# Fitting a helical minibinder to a thioredoxin-like domain

The site on this bacterial thioredoxin-like fold domain-containing protein posed a problem of mixed chemistry. Small and bulky nonpolar side chains lay among threonine hydroxyls and glutamate carboxylates, on helices and adjoining loops. A binder had to cover the nonpolar surface without stranding polar groups.

Target sequence: MTIEVFGPGCQRCQATLRAVQEAVRMVAIEANVTEIHDPKEMAKAQVMFTPAVRINGEVKCTGRVPQAIEVTTWLATAAAATEF

Starting binder, 94 residues: SKSLKDLLKELKELLDRFKDLLERRGKEPISEKDIAKLAREAIKFFRAIKKAVKKNSKKLSPKEKKKIKKEAKELFKKAIEAYQKIVELFAKDD

Modelled complex:
């Protein structure tokens, strides 16, 4: 499972990364969490507002910091969709 | 080791626990961490079903594997939908 956090590395981006990491711990899954700072990669992903979270190539939110519990719903959904 | 039928039953029972929480929701019944624990259990059972299907591939026809995977996916989807509703209710209270 691949989780990407888009943004320039500001405080909101760091809060998003922490929420994602907490959600991964809460559901105890294996995931690769990476930050994407490159504007070219943001344009390719059609990310217009940061912070943004993309899971297995699907953008889940933009322009806000998600709650960790909310991220757990995205992780659970992704675990079902891609691992069969 | 648990059978595929047993694992599916456990996932369905977990779904019923999510539904019971939705029906009995009060103002302060359950912590966010307790809810996340139930989601973790659902993912664990789903993955165990996947592993068991792989280990029993010699004993299962392709049709049987497809049916079990479809049933597991349907049960898991329902559990996650119930989980999402509980999360939405907590978000409204905050």
């Amino acid at each position: 499972m691949t989780i990407e956090v888009f943004g320039p590395g500001c405080q909101r981006c760091q809060a998003t990364l922490r929420a994602v990491q907490e959600a991964v711990r809460m559901v105890a899954i294996e995931a690769n969490v990476t930050e994407i700072h490159d504007p070219k990669e943001m344009a390719k992903a059609q990310v217009m507002f940061t912070p943004a979270v993309r899971i297995n190539g699907e953008v889940k939110c933009t322009g806000r910091v998600p709650q960790a519990i909310e991220v757990t719903t995205w992780l659970a959904t992704a675990a079902a969709a891609t691992e069969f | 080791s648990k059978s595929l039928k047993d694992l599916l039953k456990e996932l369905k029972e977990l779904l019923d626990r999510f539904k019971d929480l939705l029906e009995r929701r009060g103002k302060e019944p359950i912590s966010e961490k307790d809810i996340a624990k139930l989601a973790r259990e659902a993912i664990k059972f789903f993955r165990a079903i996947k592993k068991a299907v792989k280990k029993n591939s010699k004993k299962l026809s392709p049709k049987e594997k497809k049916k079990i995977k479809k049933e597991a996916k349907e049960l898991f989807k329902k559990a996650i939908e119930a989980y999402q509703k509980i999360v939405e209710l907590f978000a409204k209270d905050d």

All structures and outcomes here were computed, and no binder was made or assayed. Each mutant was built from, and compared with, the best design so far, called the incumbent. Target residues are labelled as such, and all others belong to the binder, which faced the site with helices 2 and 3.

## 1. E32Y

E32Y was predicted to be beneficial and was kept. This helix 2 position lay against target I69 before and after, while K50 gained a hydrogen bond to the backbone of target T82. Removing a negative charge near the target's glutamates may have helped.

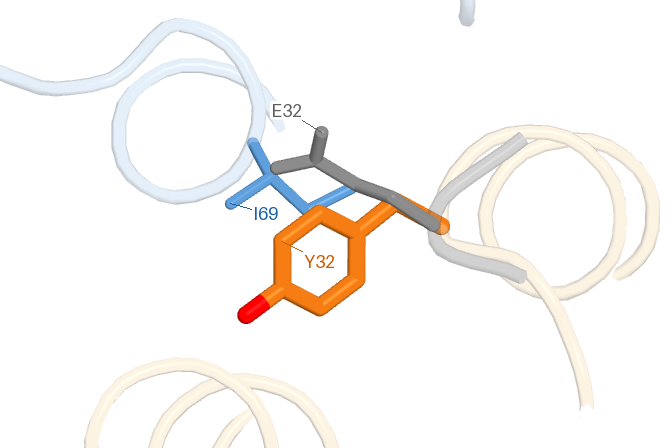
E32Y beside target I69, with the old side chain gray, the new one orange and target residues blue. The close-ups each come from a single predicted structure, whose polar contacts are dashed; a bond that most other predictions lack is treated as absent in the text.

## 2. K50R, F76L

With K50R and F76L, predicted binding was reduced. In the incumbent, K50 hydrogen-bonded to the backbone of target A79 and T82 and touched target F84, while F76 in helix 3 covered target A80. The mutant could not be placed reliably, leaving the cause unresolved.

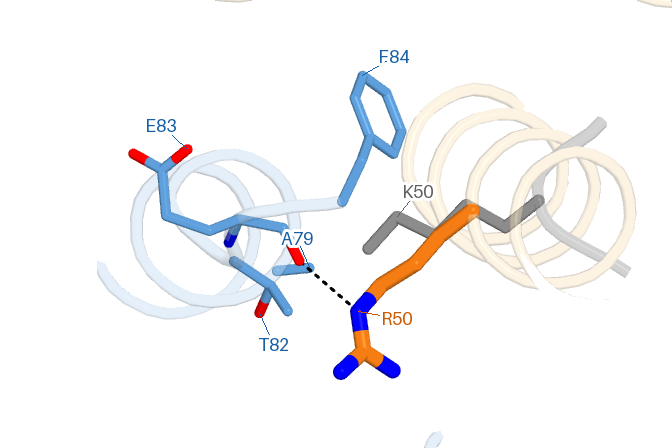
K50R with target A79, T82, E83 and F84.

## 3. F46L, I80L

F46L with I80L was predicted to be deleterious. F46 had rested against target A80 and F84, and I80 against target A76. Both mutations preserved nonpolar character, so shape may have mattered, but the mutant's docking was too uncertain to tell.

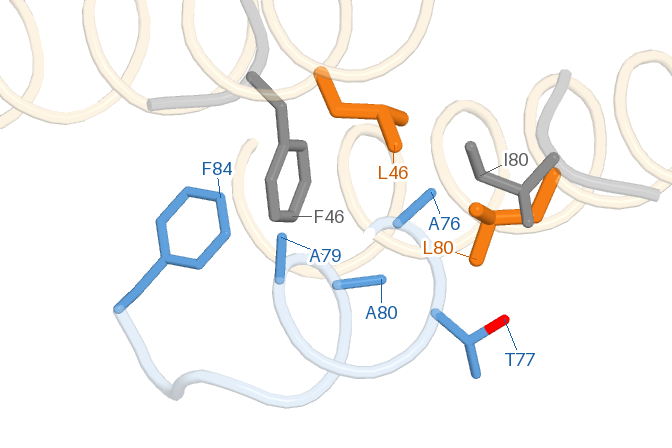
F46L and I80L laid onto the incumbent's pose, with target A76, A79, A80 and F84.

## 4. Y32H, I43K

Y32H and I43K sharply reduced predicted binding. No dependable model of the complex emerged. Y32 had touched target I69, and I43 had sat among target V27, A76 and A79. Burying lysine's charge there would plausibly be costly, although the histidine could have contributed.

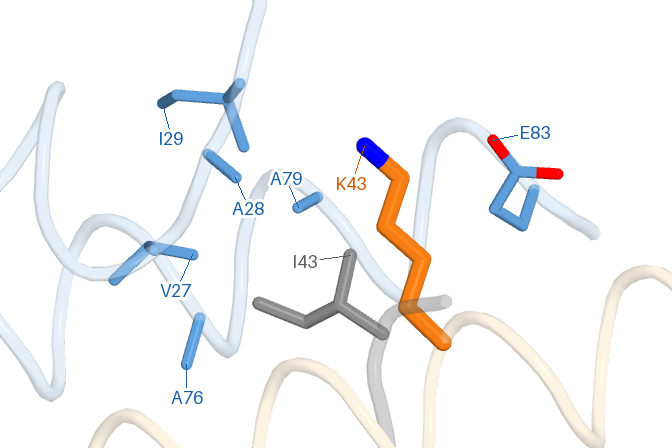
I43K with target V27, I29, A76 and A79.

## 5. K50L

K50L alone was predicted to be deleterious, and its position on the target was uncertain. Leucine lacks the amine with which lysine could hydrogen-bond to the backbone of target A79 and T82. This spot on helix 2 may prefer a polar tip.

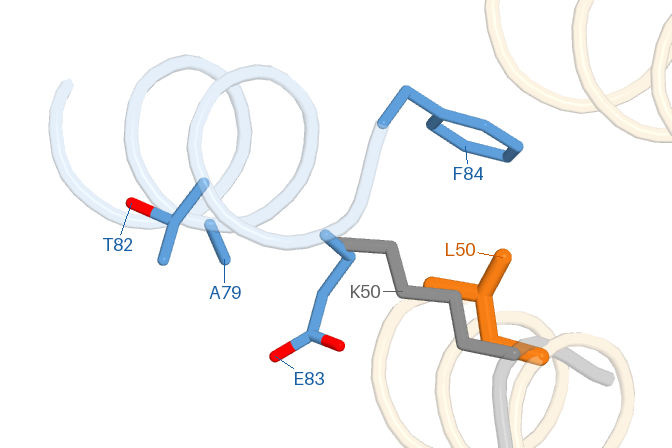
K50L with target A79, T82 and F84.

## 6. K50M, V53F

Predicted binding fell with K50M and V53F. Methionine kept roughly lysine's reach without its amine, and phenylalanine added bulk where V53 already met target F84. Lost polarity or crowding were possible causes, but no trustworthy pose distinguished them.

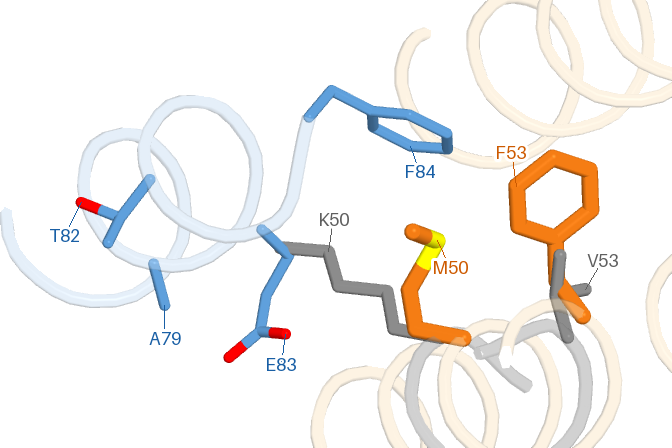
K50M and V53F with target A79, T82 and F84.

## 7. L21M, A39L, K50Q, A91M

Together, L21M, A39L, K50Q and A91M improved predicted binding, and the mutant became the incumbent. Neither alanine had steadily touched the target. Now L39 in helix 2 reached target V27, T72 and A76, and M91 in helix 3 reached target E70, while M21 remained outside the interface.

Q50 stayed against target F84 without lysine's backbone hydrogen bonds, so those were dispensable here. F76 picked up target A79, while I43 lost target A76 and A79. Filling empty space may have helped, though no mutation was isolated.

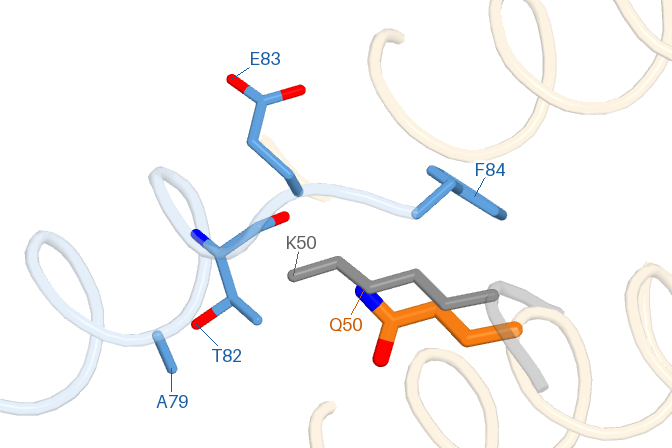
K50Q with target A79, T82 and F84.

## 8. Y32K, Y83H

Y32K with Y83H was predicted to be beneficial, and both were carried forward. K32 still lay along target I69 and added a hydrogen bond to target Q67. In helix 3, Y83 had hydrogen-bonded to target T72, whereas the smaller H83 bonded to both target T72 and T73.

Elsewhere, I43 regained target A76, while R40 and Q84 lost hydrogen bonds to the target. Better polar pairing at either mutated position could have outweighed those losses.

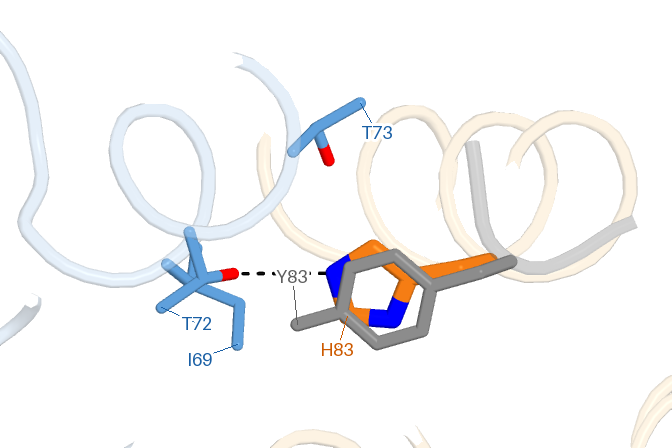
Y83H with target I69, T72 and T73.

## 9. R40K, H83N, K92A

Predicted binding improved with R40K, H83N and K92A, giving a new incumbent. K40 in helix 2 kept target V27 but let go of target A28, N83 retained the hydrogen bond to target T73 alone, and position 92 made no lasting contact either way.

The added contacts lay elsewhere. K32 formed a salt bridge with target E22, F90 met target I69, and M91 met target Q67. The binder may have settled differently, although which mutation caused this was unclear.

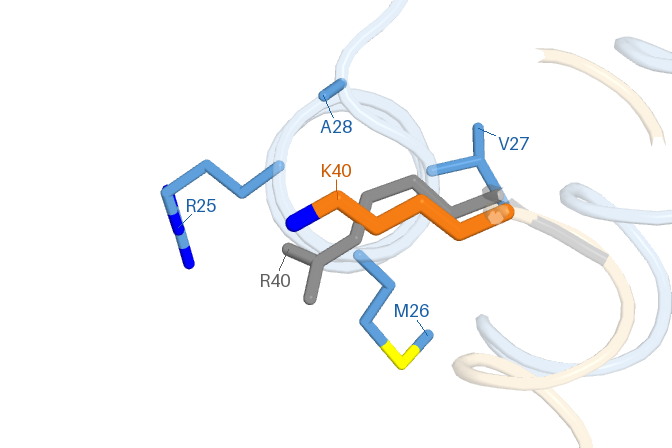
R40K with target M26, V27 and A28.

## 10. K32Y

K32Y was predicted to be deleterious. Tyrosine kept target I69 and added target M26, but gave up the salt bridge with target E22. Lysine probably fitted better because its hydrocarbon stem could lie on isoleucine while its charged tip paired with glutamate.

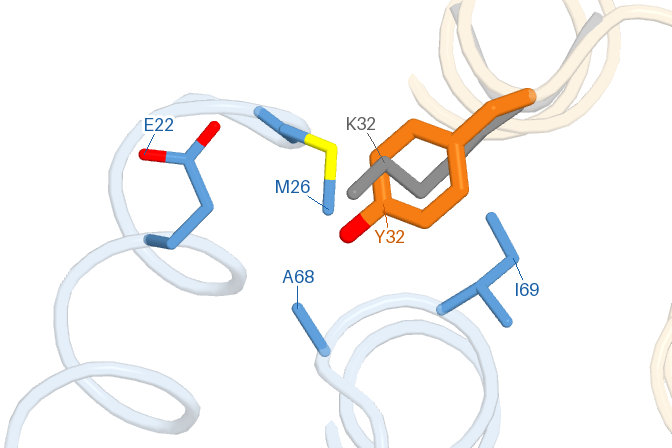
K32Y with target E22, M26 and I69.

## 11. F46L, N83F, V87Y

F46L, N83F and V87Y were predicted to be strongly deleterious, and the mutant found no convincing placement. F46 had touched target F84, N83 had hydrogen-bonded to target T73, and V87 had met target I69 and E70. Phenylalanine cannot replace that hydrogen bond, and rings one turn apart may have crowded helix 3.

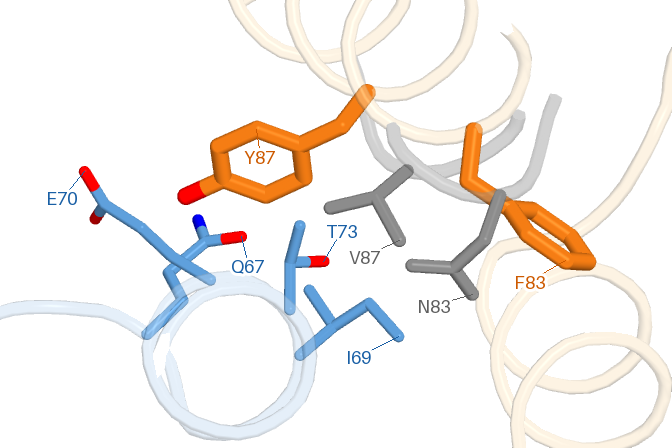
V87Y and N83F with target Q67, I69, E70 and T73.

## 12. R25V, F45T

R25V and F45T improved predicted binding and were retained. Neither position 25, in a loop, nor position 45, in helix 2, consistently touched the target before or after. The contacts did not explain the gain.

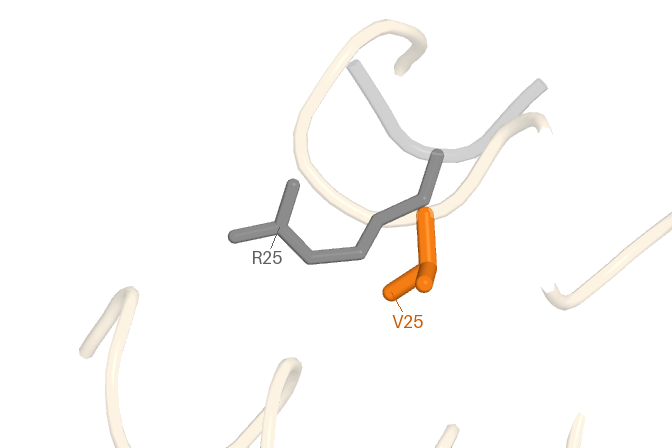
R25V, with no target residue close enough to be drawn.

## 13. K40R, K69N, N83Y

Predicted binding was greatly reduced by K40R, K69N and N83Y. R40 added a hydrogen bond to the backbone of target M26, and Y83 bonded to target T72 instead of T73. The shorter N69 in helix 3 lost lysine's contact with target F84. That loss or tyrosine's bulk may have hurt, and the new hydrogen bonds did not compensate.

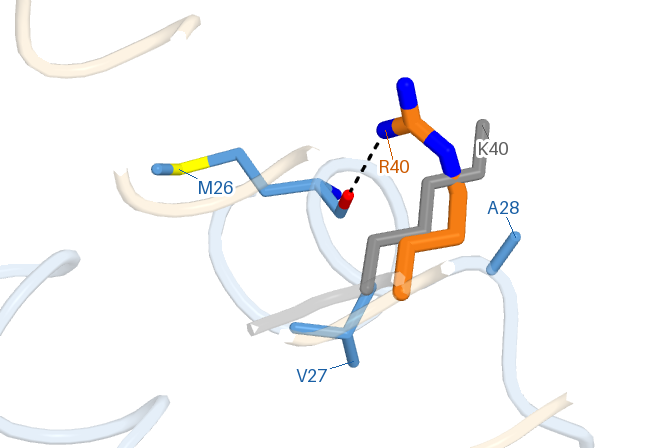
K40R with target M26, V27 and A28.

## 14. D16N, K54R

D16N with K54R was predicted to be neutral, so the incumbent stood. Position 16 in helix 1 stayed out of the interface. R54 in helix 2 leaned on target F84, which lysine had only grazed, but this brought no evident benefit.

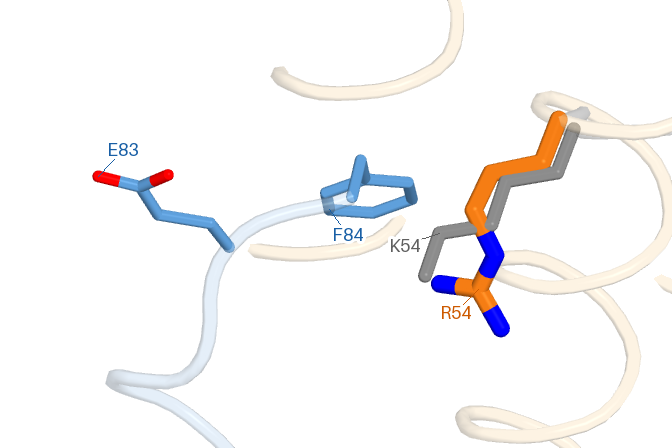
K54R with target E83 and F84.

## 15. L22R, G26V

L22R and G26V left predicted binding essentially unchanged and were not kept. Position 22 in helix 1 and position 26 in the following loop had no persistent target contact in either design, consistent with the result.

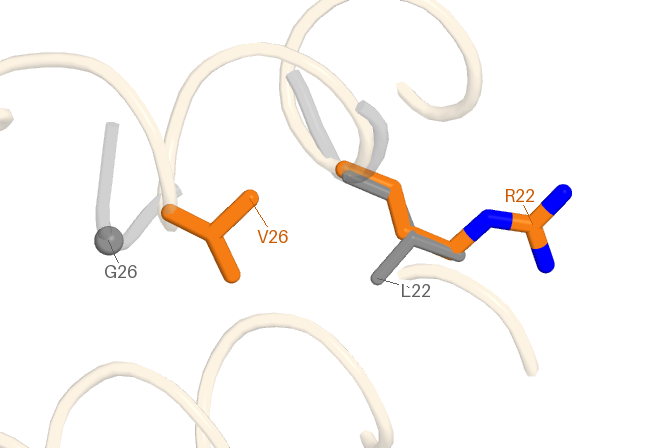
L22R and G26V, with no target residue near enough to show.

## 16. L39D, Q50N, K69M, F76V

L39D, Q50N, K69M and F76V were predicted to be markedly deleterious. D39 hydrogen-bonded to target T72 but lost target V27, bringing a carboxylate against nonpolar target A76. N50 shifted from target F84 to E83, while M69 kept target F84. V76 abandoned target A79 and A80 for F84. Burying a charge and uncovering the alanines were plausible costs, neither tested alone.

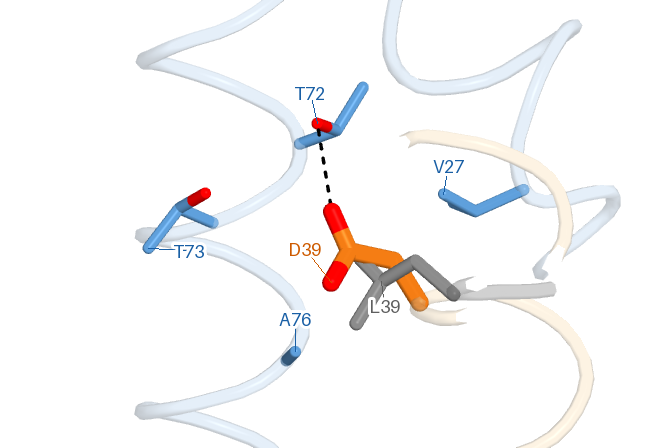
L39D with target V27, T72, T73 and A76.

## 17. K32Y, K78D

With K32Y and K78D, predicted binding was reduced. Y32 touched target M26 and I69 and hydrogen-bonded to target E22, while F90 lost target I69. Position 78 in helix 3 stayed clear of the target. As with mutant 10, the result suggested that tyrosine could not make up for the salt bridge.

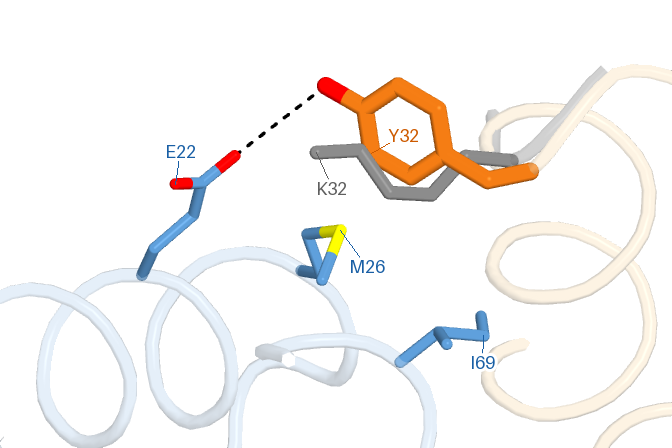
K32Y with target E22, M26 and I69.

## 18. I43V, F76I, V87Y

I43V, F76I and V87Y caused a large reduction in predicted binding. The smaller V43 lost target I29, and I76 lost target A79. Y87 touched target I69 and E70 as valine had, but K32 lost both its salt bridge and its contact with target I69. Thinner central packing or displacement by tyrosine could have been responsible.

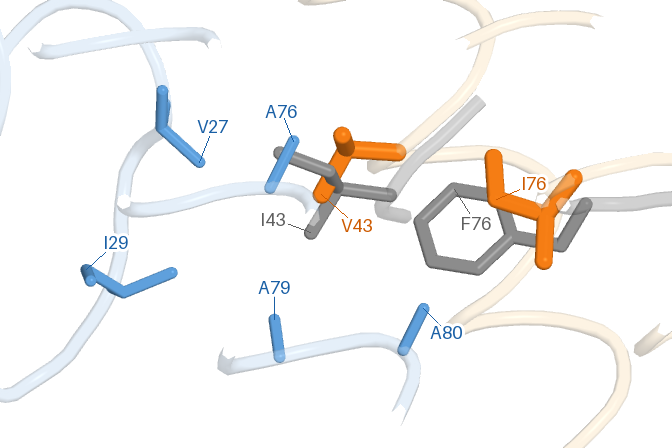
I43V and F76I with target V27, I29, A76, A79 and A80.

## The final design

Mutant 12 was the best overall, with a confidently modelled interface and predicted binding far better than the start. It carried L21M, R25V, E32K, A39L, R40K, F45T, K50Q, Y83N, A91M and K92A.

Final binder: SKSLKDLLKELKELLDRFKDMLERVGKEPISKKDIAKLLKEAIKTFRAIQKAVKKNSKKLSPKEKKKIKKEAKELFKKAIEANQKIVELFMADD

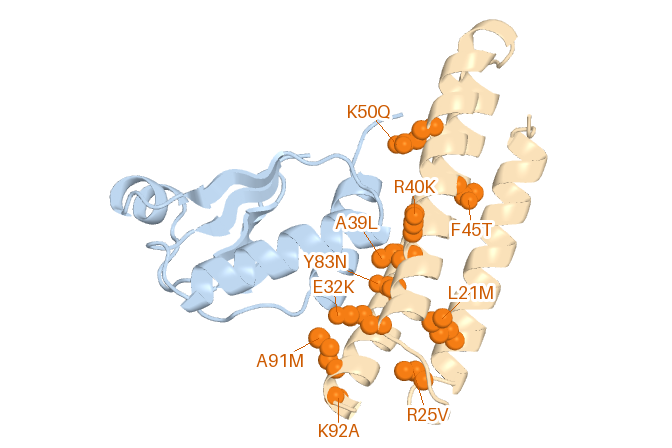
The final complex, with the target pale blue, the binder pale orange and side chains that differ from the start as orange spheres.

## What the predictions favored

The predictions favored a nonpolar centre, with L39, I43, F76 and I80 covering target V27, I29, A76, A79 and A80. At one end, F46, V53, the polar Q50 and the long K69 and K73 surrounded target F84. At the other, I35, V87, F90 and M91 met target I69. Polar target groups were matched by a compact hydrogen-bonding residue, N83, at target T73, and by a long positive side chain, K32, at target E22.

Single mutations argued against tyrosine in place of K32 and leucine in place of K50. Combined mutations suggested, less firmly, avoiding charge at binder positions 39 and 43, smaller side chains at 43, 46 and 76, and large aromatic rings at 83 and 87.